The target is regulatory protein RecX from Xanthomonas campestris pv. campestris.

Target sequence: MSEQAPAPKRGRRFKEQTPVQRALGLLVRREHSKKELNRKLQARGIEPEAAQAAVERLAGEGWQDDVRFAASVVRNRASSGYGPLHIRAELGTHGLDSDAVSAAMATFEGDWTENALDLIRRRFGEDGPVDLAQRRKAADLLARRGFDGNSIRLATRFDLED

Starting minibinder: SAKEKVEKIIEKLEKLVKKKEHKFNFKFFLEKLMELLSKANKGDKEGLEFAKMVVEAAAGAAGVDDEEELDEVFDLIDEVFSQ

Modelled complex:
């Protein structure tokens, strides 16, 4: 049920929010790229120039930051069982150039093979895949999650005939 | 003192948000809010107004419904600026 307060001193529900206020509300919930923030503001009917101005203001004041956003994506996806190939591709959809993507990937302080191992243990149990068919399924899963060939090989202990 | 009022603002906001058990970017926002309140205390009117927008955004995101406690936060912010 929507809360209908009498005319409070500061009723945010009474006034149409400015582009800056809308963008702040999004950023409070999580980091956003400039591209994503602009897109969301425009999707709500804000004119492109007004959206861009709000995003640039918040970026200039440090509330929005593509570098911080990119690092948060790396951290969140790595902890969710995604590999570096997936994460690089996702960051690219946010308009980050290859140098920015590489810098963000460098913020990862773990071991991609250990992450792949953790995913395999969660899906196949602590003993891992028990036969060749399960090992192939594990390798396919890791490939779909964007792990590279070396991590897949090491995490599945896949001694497939070359 | 202004320092005591800033600490009280942060404490009250943290308690209001903590009640709602939400996953938010609040640590970062609280740190930035403290910077804005310091500027407001030194007479930065733009910093005062932005601090209020930050509190509105945080309360909205957390679904804070205790309007009297929230109004007390805004009153404290105004007091920081007036001294």
């Amino acid at each position: 049920m929507s809360e209908q307060a009498p005319a409070p001193k500061r009723g945010r529900r009474f006034k149409e929010q400015t582009p800056v206020q809308r963008a702040l509300g999004l950023l409070v919930r999580r980091e956003h790229s400039k591209k994503e923030l602009n897109r969301k503001l425009q999707a709500r009917g804000i004119e492109p120039e007004a959206a861009q101005a709000a995003v640039e203001r918040l970026a200039g004041e440090g509330w929005q930051d593509d570098v911080r956003f990119a690092a948060s994506v790396v951290r969140n996806r790595a902890s969710s069982g995604y590999g570096p190939l997936h994460i690089r591709a996702e960051l690219g959809t946010h308009g980050l150039d290859s140098d920015a993507v590489s810098a963000a990937m460098a913020t990862f302080e773990g071991d991609w093979t250990e992450n792949a191992l953790d995913l395999i243990r969660r899906r196949f149990g602590e003993d891992g895949p028990v036969d060749l068919a399960q090992r192939r399924k594990a390798a396919d899963l890791l490939a779909r999650r964007g792990f590279d060939g070396n991590s897949i090989r090491l995490a599945t202990r896949f001694d497939l005939e070359d | 003192s202004a320092k005591e009022k800033v600490e009280k603002i942060i404490e009250k906001l943290e308690k209001l948000v903590k009640k709602k058990e939400h996953k938010f970017n609040f640590k970062f926002f609280l740190e930035k809010l403290m910077e804005l309140l310091s500027k407001a205390n030194k007479g930065d009117k733009e910093g005062l107004e932005f601090a209020k927008m930050v509190v509105e955004a945080a309360a909205g995101a957390a679904g804070v419904d205790d309007e009297e406690e929230l109004d007390e936060v805004f009153d404290l912010i105004d007091e920081v600026f007036s001294q």

All structures and binding outcomes here are computed predictions, not measurements.

## Design 1: F50L and F74L

Binder F50, on helix 3, rests against target V20, L24, R57, L58 and W63, while binder F74, on helix 4, has no steady partner. Swap in leucine at both and the binder ends up far weaker in prediction. No reliable bound structure emerges. Leucine may underfill the largely hydrophobic patch at position 50, though the paired edits leave the cause open. The starting sequence remains the working design.

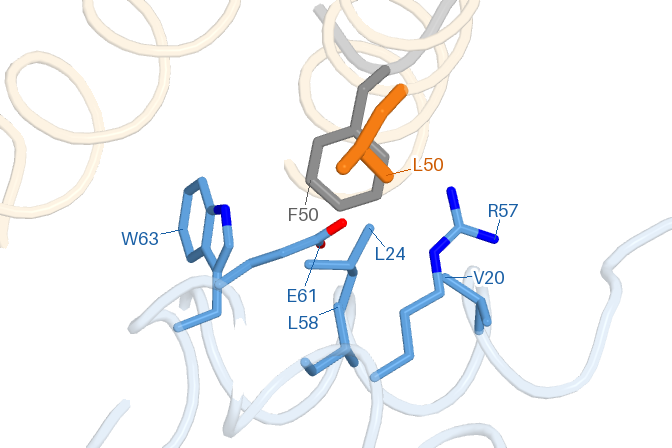
Binder F50L beside target V20, L24, R57, L58, E61 and W63, with the old side chain gray, the new one orange and target residues blue. Dashes in these pictures mark polar contacts in a single prediction; the text goes by what most predictions agree on, which may be fewer bonds.

## Design 2: F24R

Binder F24, on helix 2, lies against target R29. The short version for F24R: likely better binding. The arginine sits near target R75, a like charge. Binder E56 gains a hydrogen bond to target Q21, while a backbone hydrogen bond to target V28 and some packing on target W63 disappear. These contacts do not readily explain the gain. F24R enters the working design.

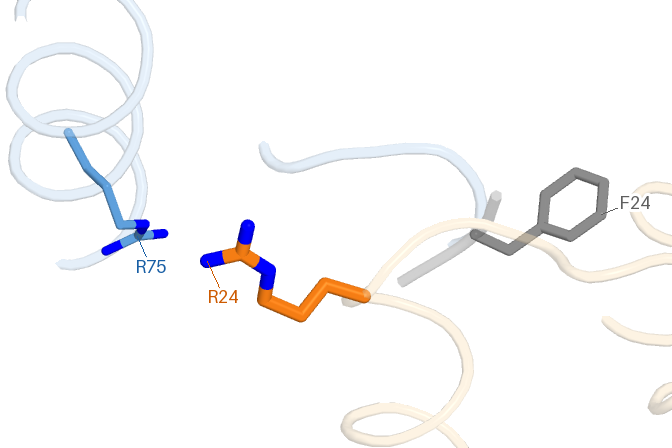
Binder F24R near target R75, with the old binder laid onto the new pose.

## Design 3: A57S and F74K

Binder A57, on helix 3, touches target L24, and binder F74 makes no lasting contact. What A57S and F74K do to predicted binding is leave it about as is. The serine keeps the L24 contact and hydrogen-bonds to the target Q21 backbone. Target R12 gains a salt bridge with binder E56 but also has the new lysine nearby, so gains and costs may cancel. Neither edit is kept.

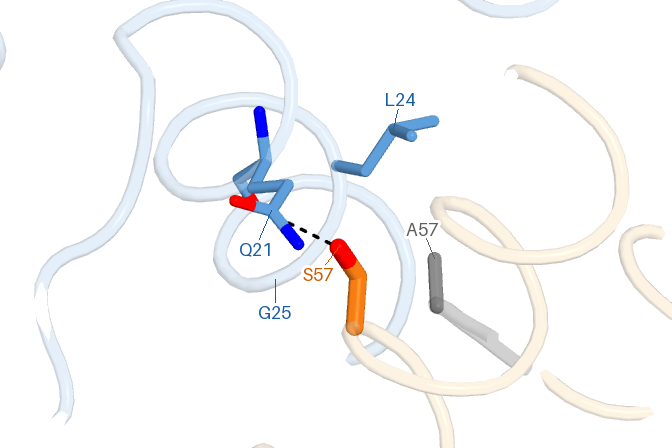
Binder A57S with target Q21, L24 and G25.

## Design 4: F29L and A59F

Binder F29, on helix 2, contacts target L24, L27, V28 and W63, while binder A59, on helix 3, has no regular partner. Swap in F29L and A59F and the binder is predicted to bind much like the working design. The leucine reaches only target V28, and the new phenylalanine finds no steady contact. New packing on target R29 and R75 may compensate. Both edits are dropped.

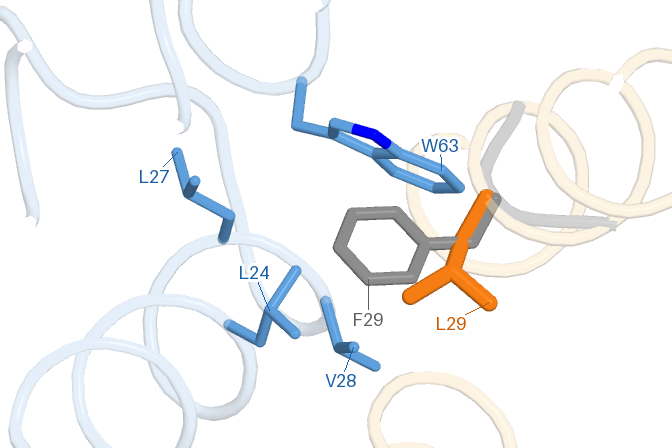
Binder F29L with target L24, L27, V28 and W63.

## Design 5: A57S and A58M

On binder helix 3, A57 meets target L24 and A58 grazes target V28. The short version for this pair: likely better binding. Both new side chains lie against target V28, as does binder F26, and the serine retains target L24. Fuller coverage of this hydrophobic spot may explain the gain, but neither edit is tested alone. Both join the working design.

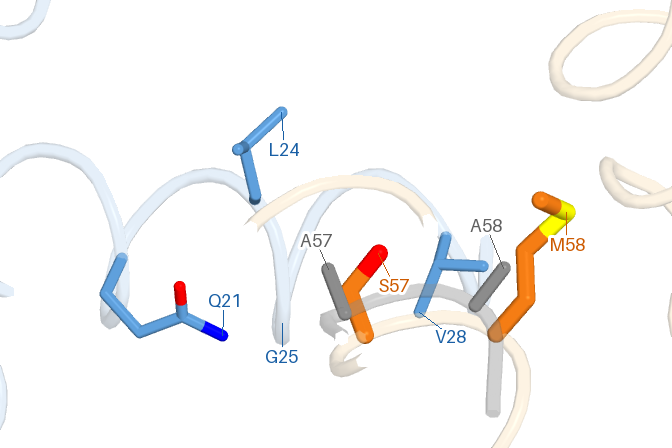
Binder A57S and A58M with target Q21, L24, G25 and V28.

## Design 6: G60K

Binder G60, on helix 3, only brushes target R29. G60K leaves predicted binding essentially as is. The lysine reaches target F14, but binder S57 and M58 lose target V28, and binder A61 loses target R29. This looks like an even trade, and the working design keeps glycine.

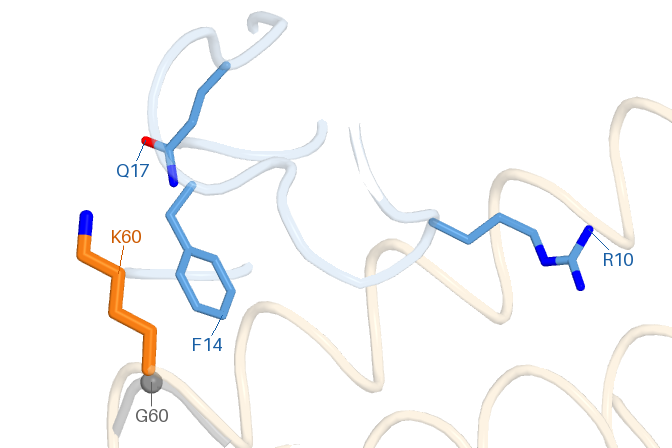
Binder G60K with target R10, F14 and Q17.

## Design 7: L30F

Binder L30, on helix 2, has no consistent contact with the target. Swap in L30F and expected binding ends up about level with the working design. The phenylalanine makes no steady contact either, which probably explains why its extra bulk adds nothing. The edit is set aside.

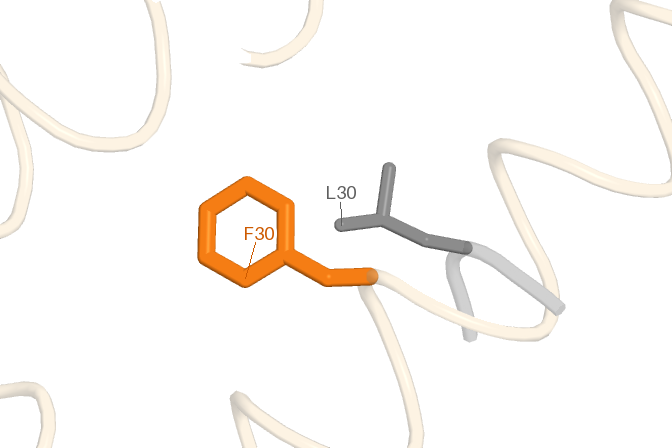
Binder L30F, with no target residue close enough to draw.

## Design 8: F29I

Binder F29 spans target L24, L27, V28 and W63. The short version for F29I: likely no change in binding. Isoleucine holds on to target V28 and W63, and binder V54 picks up target L24. Together with design 4, this suggests that a smaller hydrophobic side chain suffices here. The working design retains F29.

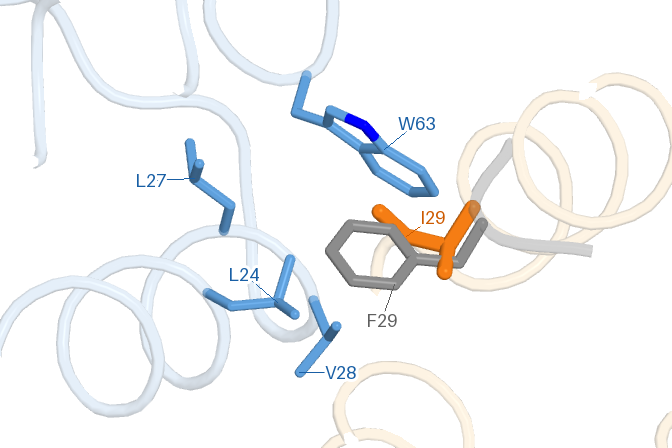
Binder F29I with target L24, L27, V28 and W63.

## Design 9: V54Y

Binder V54, on helix 3, sits against target W63. What V54Y does to predicted binding is weaken it sharply. The binder cannot be placed with confidence, so its new contacts are unknown. A tyrosine ring is plausibly too large for the space that valine fills beside the tryptophan. Valine stays.

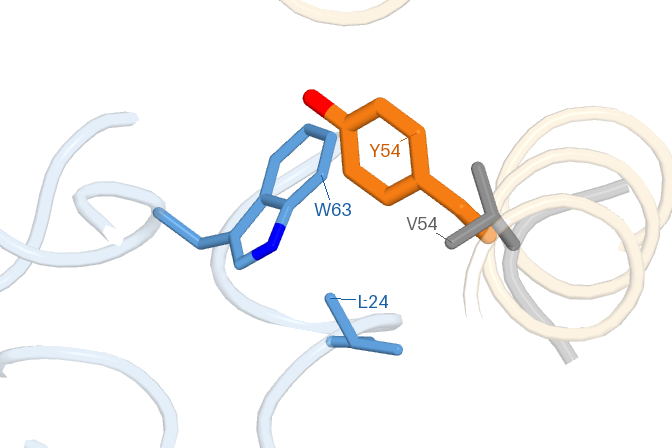
Binder V54Y with target L24 and W63.

## Design 10: K32F

Binder K32, on helix 2, hydrogen-bonds to the backbone of target E61 and lies along target G62 and W63. Swap in K32F and the binder is predicted to end up much weaker. The ring still touches G62 and W63 but cannot donate a hydrogen bond, and contacts with target V20 and V28 are lost elsewhere. The lysine probably anchors the binder at the end of this target helix, and it is retained.

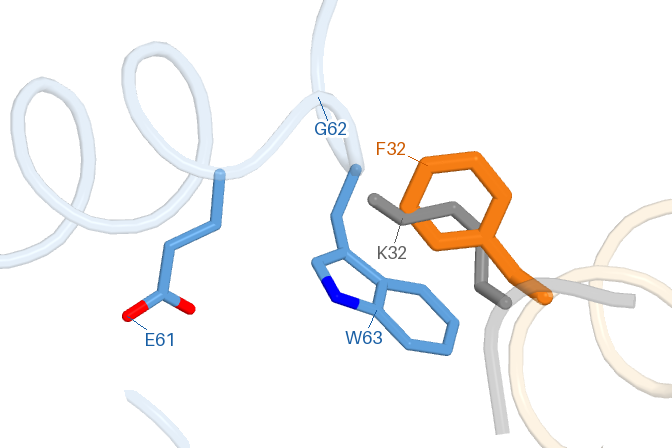
Binder K32F with target E61, G62 and W63.

## Design 11: F29I and F50V

Binder F29 covers target L24, L27, V28 and W63, and binder F50 covers target V20, L24, L58 and W63. The short version for these edits: likely far worse binding. The isoleucine keeps target V28 and W63, while the valine reaches only W63. Since F29I alone changes little, F50V is the probable cause, leaving the hydrophobic patch underfilled, although shrinking both rings may compound the loss. Neither is carried forward.

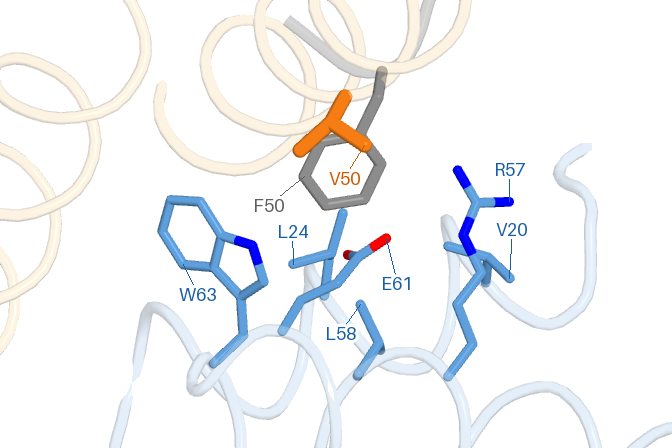
Binder F50V with target V20, L24, R57, L58, E61 and W63.

## Design 12: G60K and E67D

Binder G60 skims target R29, and binder E67, on helix 4, has no steady partner in the working design. Together G60K and E67D leave computed binding about where it is. The lysine just reaches target Q17 and the aspartate makes no lasting contact, so both positions appear peripheral. The working design is unchanged.

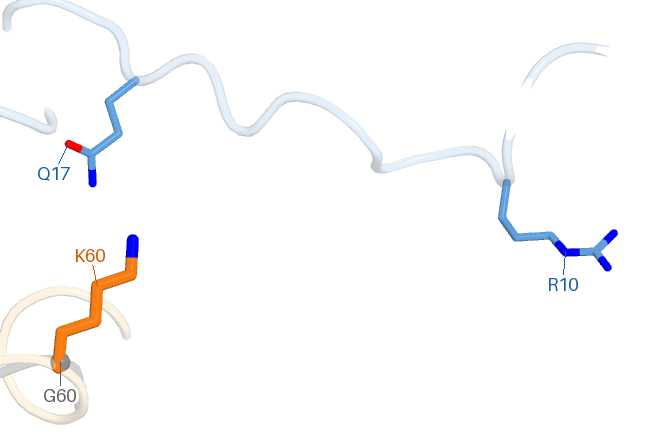
Binder G60K with target R10 and Q17.

## Design 13: M53Q

Binder M53, on helix 3, leans on target Q21. Swap in M53Q and the binder is expected to bind much like the working design. Glutamine preserves that contact, presumably because it is similar in length and suits a polar partner. The edit is not adopted.

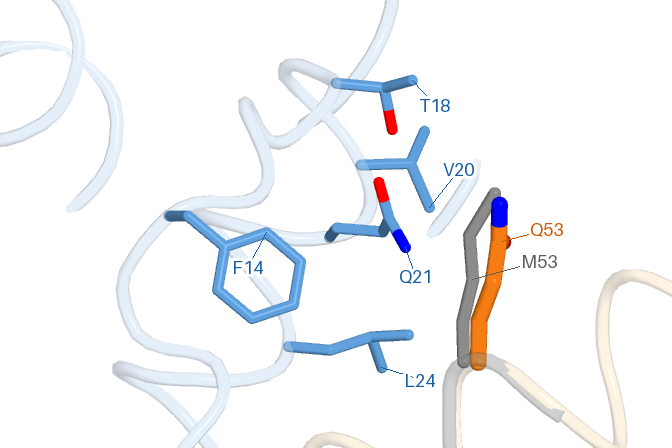
Binder M53Q with target F14, T18, V20, Q21 and L24.

## Design 14: E14A

Binder E14, on helix 1, makes no steady target contact. The short version for E14A: likely slightly better binding. The alanine has no partner either. Elsewhere, binder H22, R24 and N25 gain packing on target R29, R75 and E31 respectively, while binder F26, S57 and M58 lose target V28. The effect is probably indirect, and these shifts do not clearly explain it. E14A is kept.

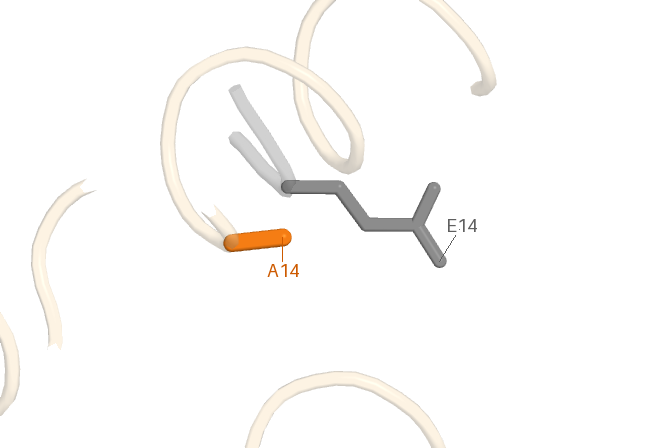
Binder E14A, with no target residue close enough to draw.

## The resulting design

The best design overall is design 14, which carries E14A, F24R, A57S and A58M. It is predicted to bind far better than the start, with a confidently modelled interface.

Final sequence: SAKEKVEKIIEKLAKLVKKKEHKRNFKFFLEKLMELLSKANKGDKEGLEFAKMVVESMAGAAGVDDEEELDEVFDLIDEVFSQ

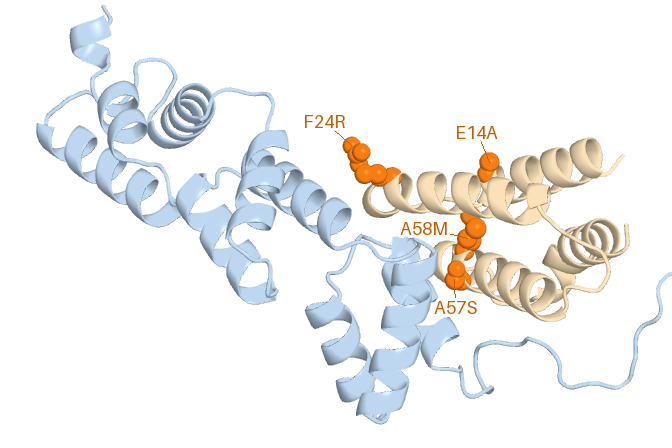
The final complex, with the target pale blue, the binder pale orange and side chains that differ from the start as orange spheres.

## What RecX wants from a binder

The predictions favor covering the hydrophobic surface formed by target V20, L24, L27, V28, L58 and W63 with binder helices 2 and 3. On the binder, they favor a large ring at F50, a compact hydrophobic side chain at V54, and a hydrogen-bond donor at K32 that reaches the target E61 backbone. Binder position 29 accepts leucine or isoleucine, and position 53 accepts glutamine.

They also favor arginine over phenylalanine at binder position 24, for unclear reasons, and slightly favor alanine at 14. Binder S57 and M58 are favored as a pair, although their contacts with target V28 do not persist in the final model.

The edits to avoid, by these predictions, are shrinking binder F50, putting a bulky ring at 54 and trading the lysine at 32 for a nonpolar ring. Designs with edits at binder positions 30, 59, 60, 67 and 74 show no predicted gain, and a new contact at the rim is not enough to signal a better design.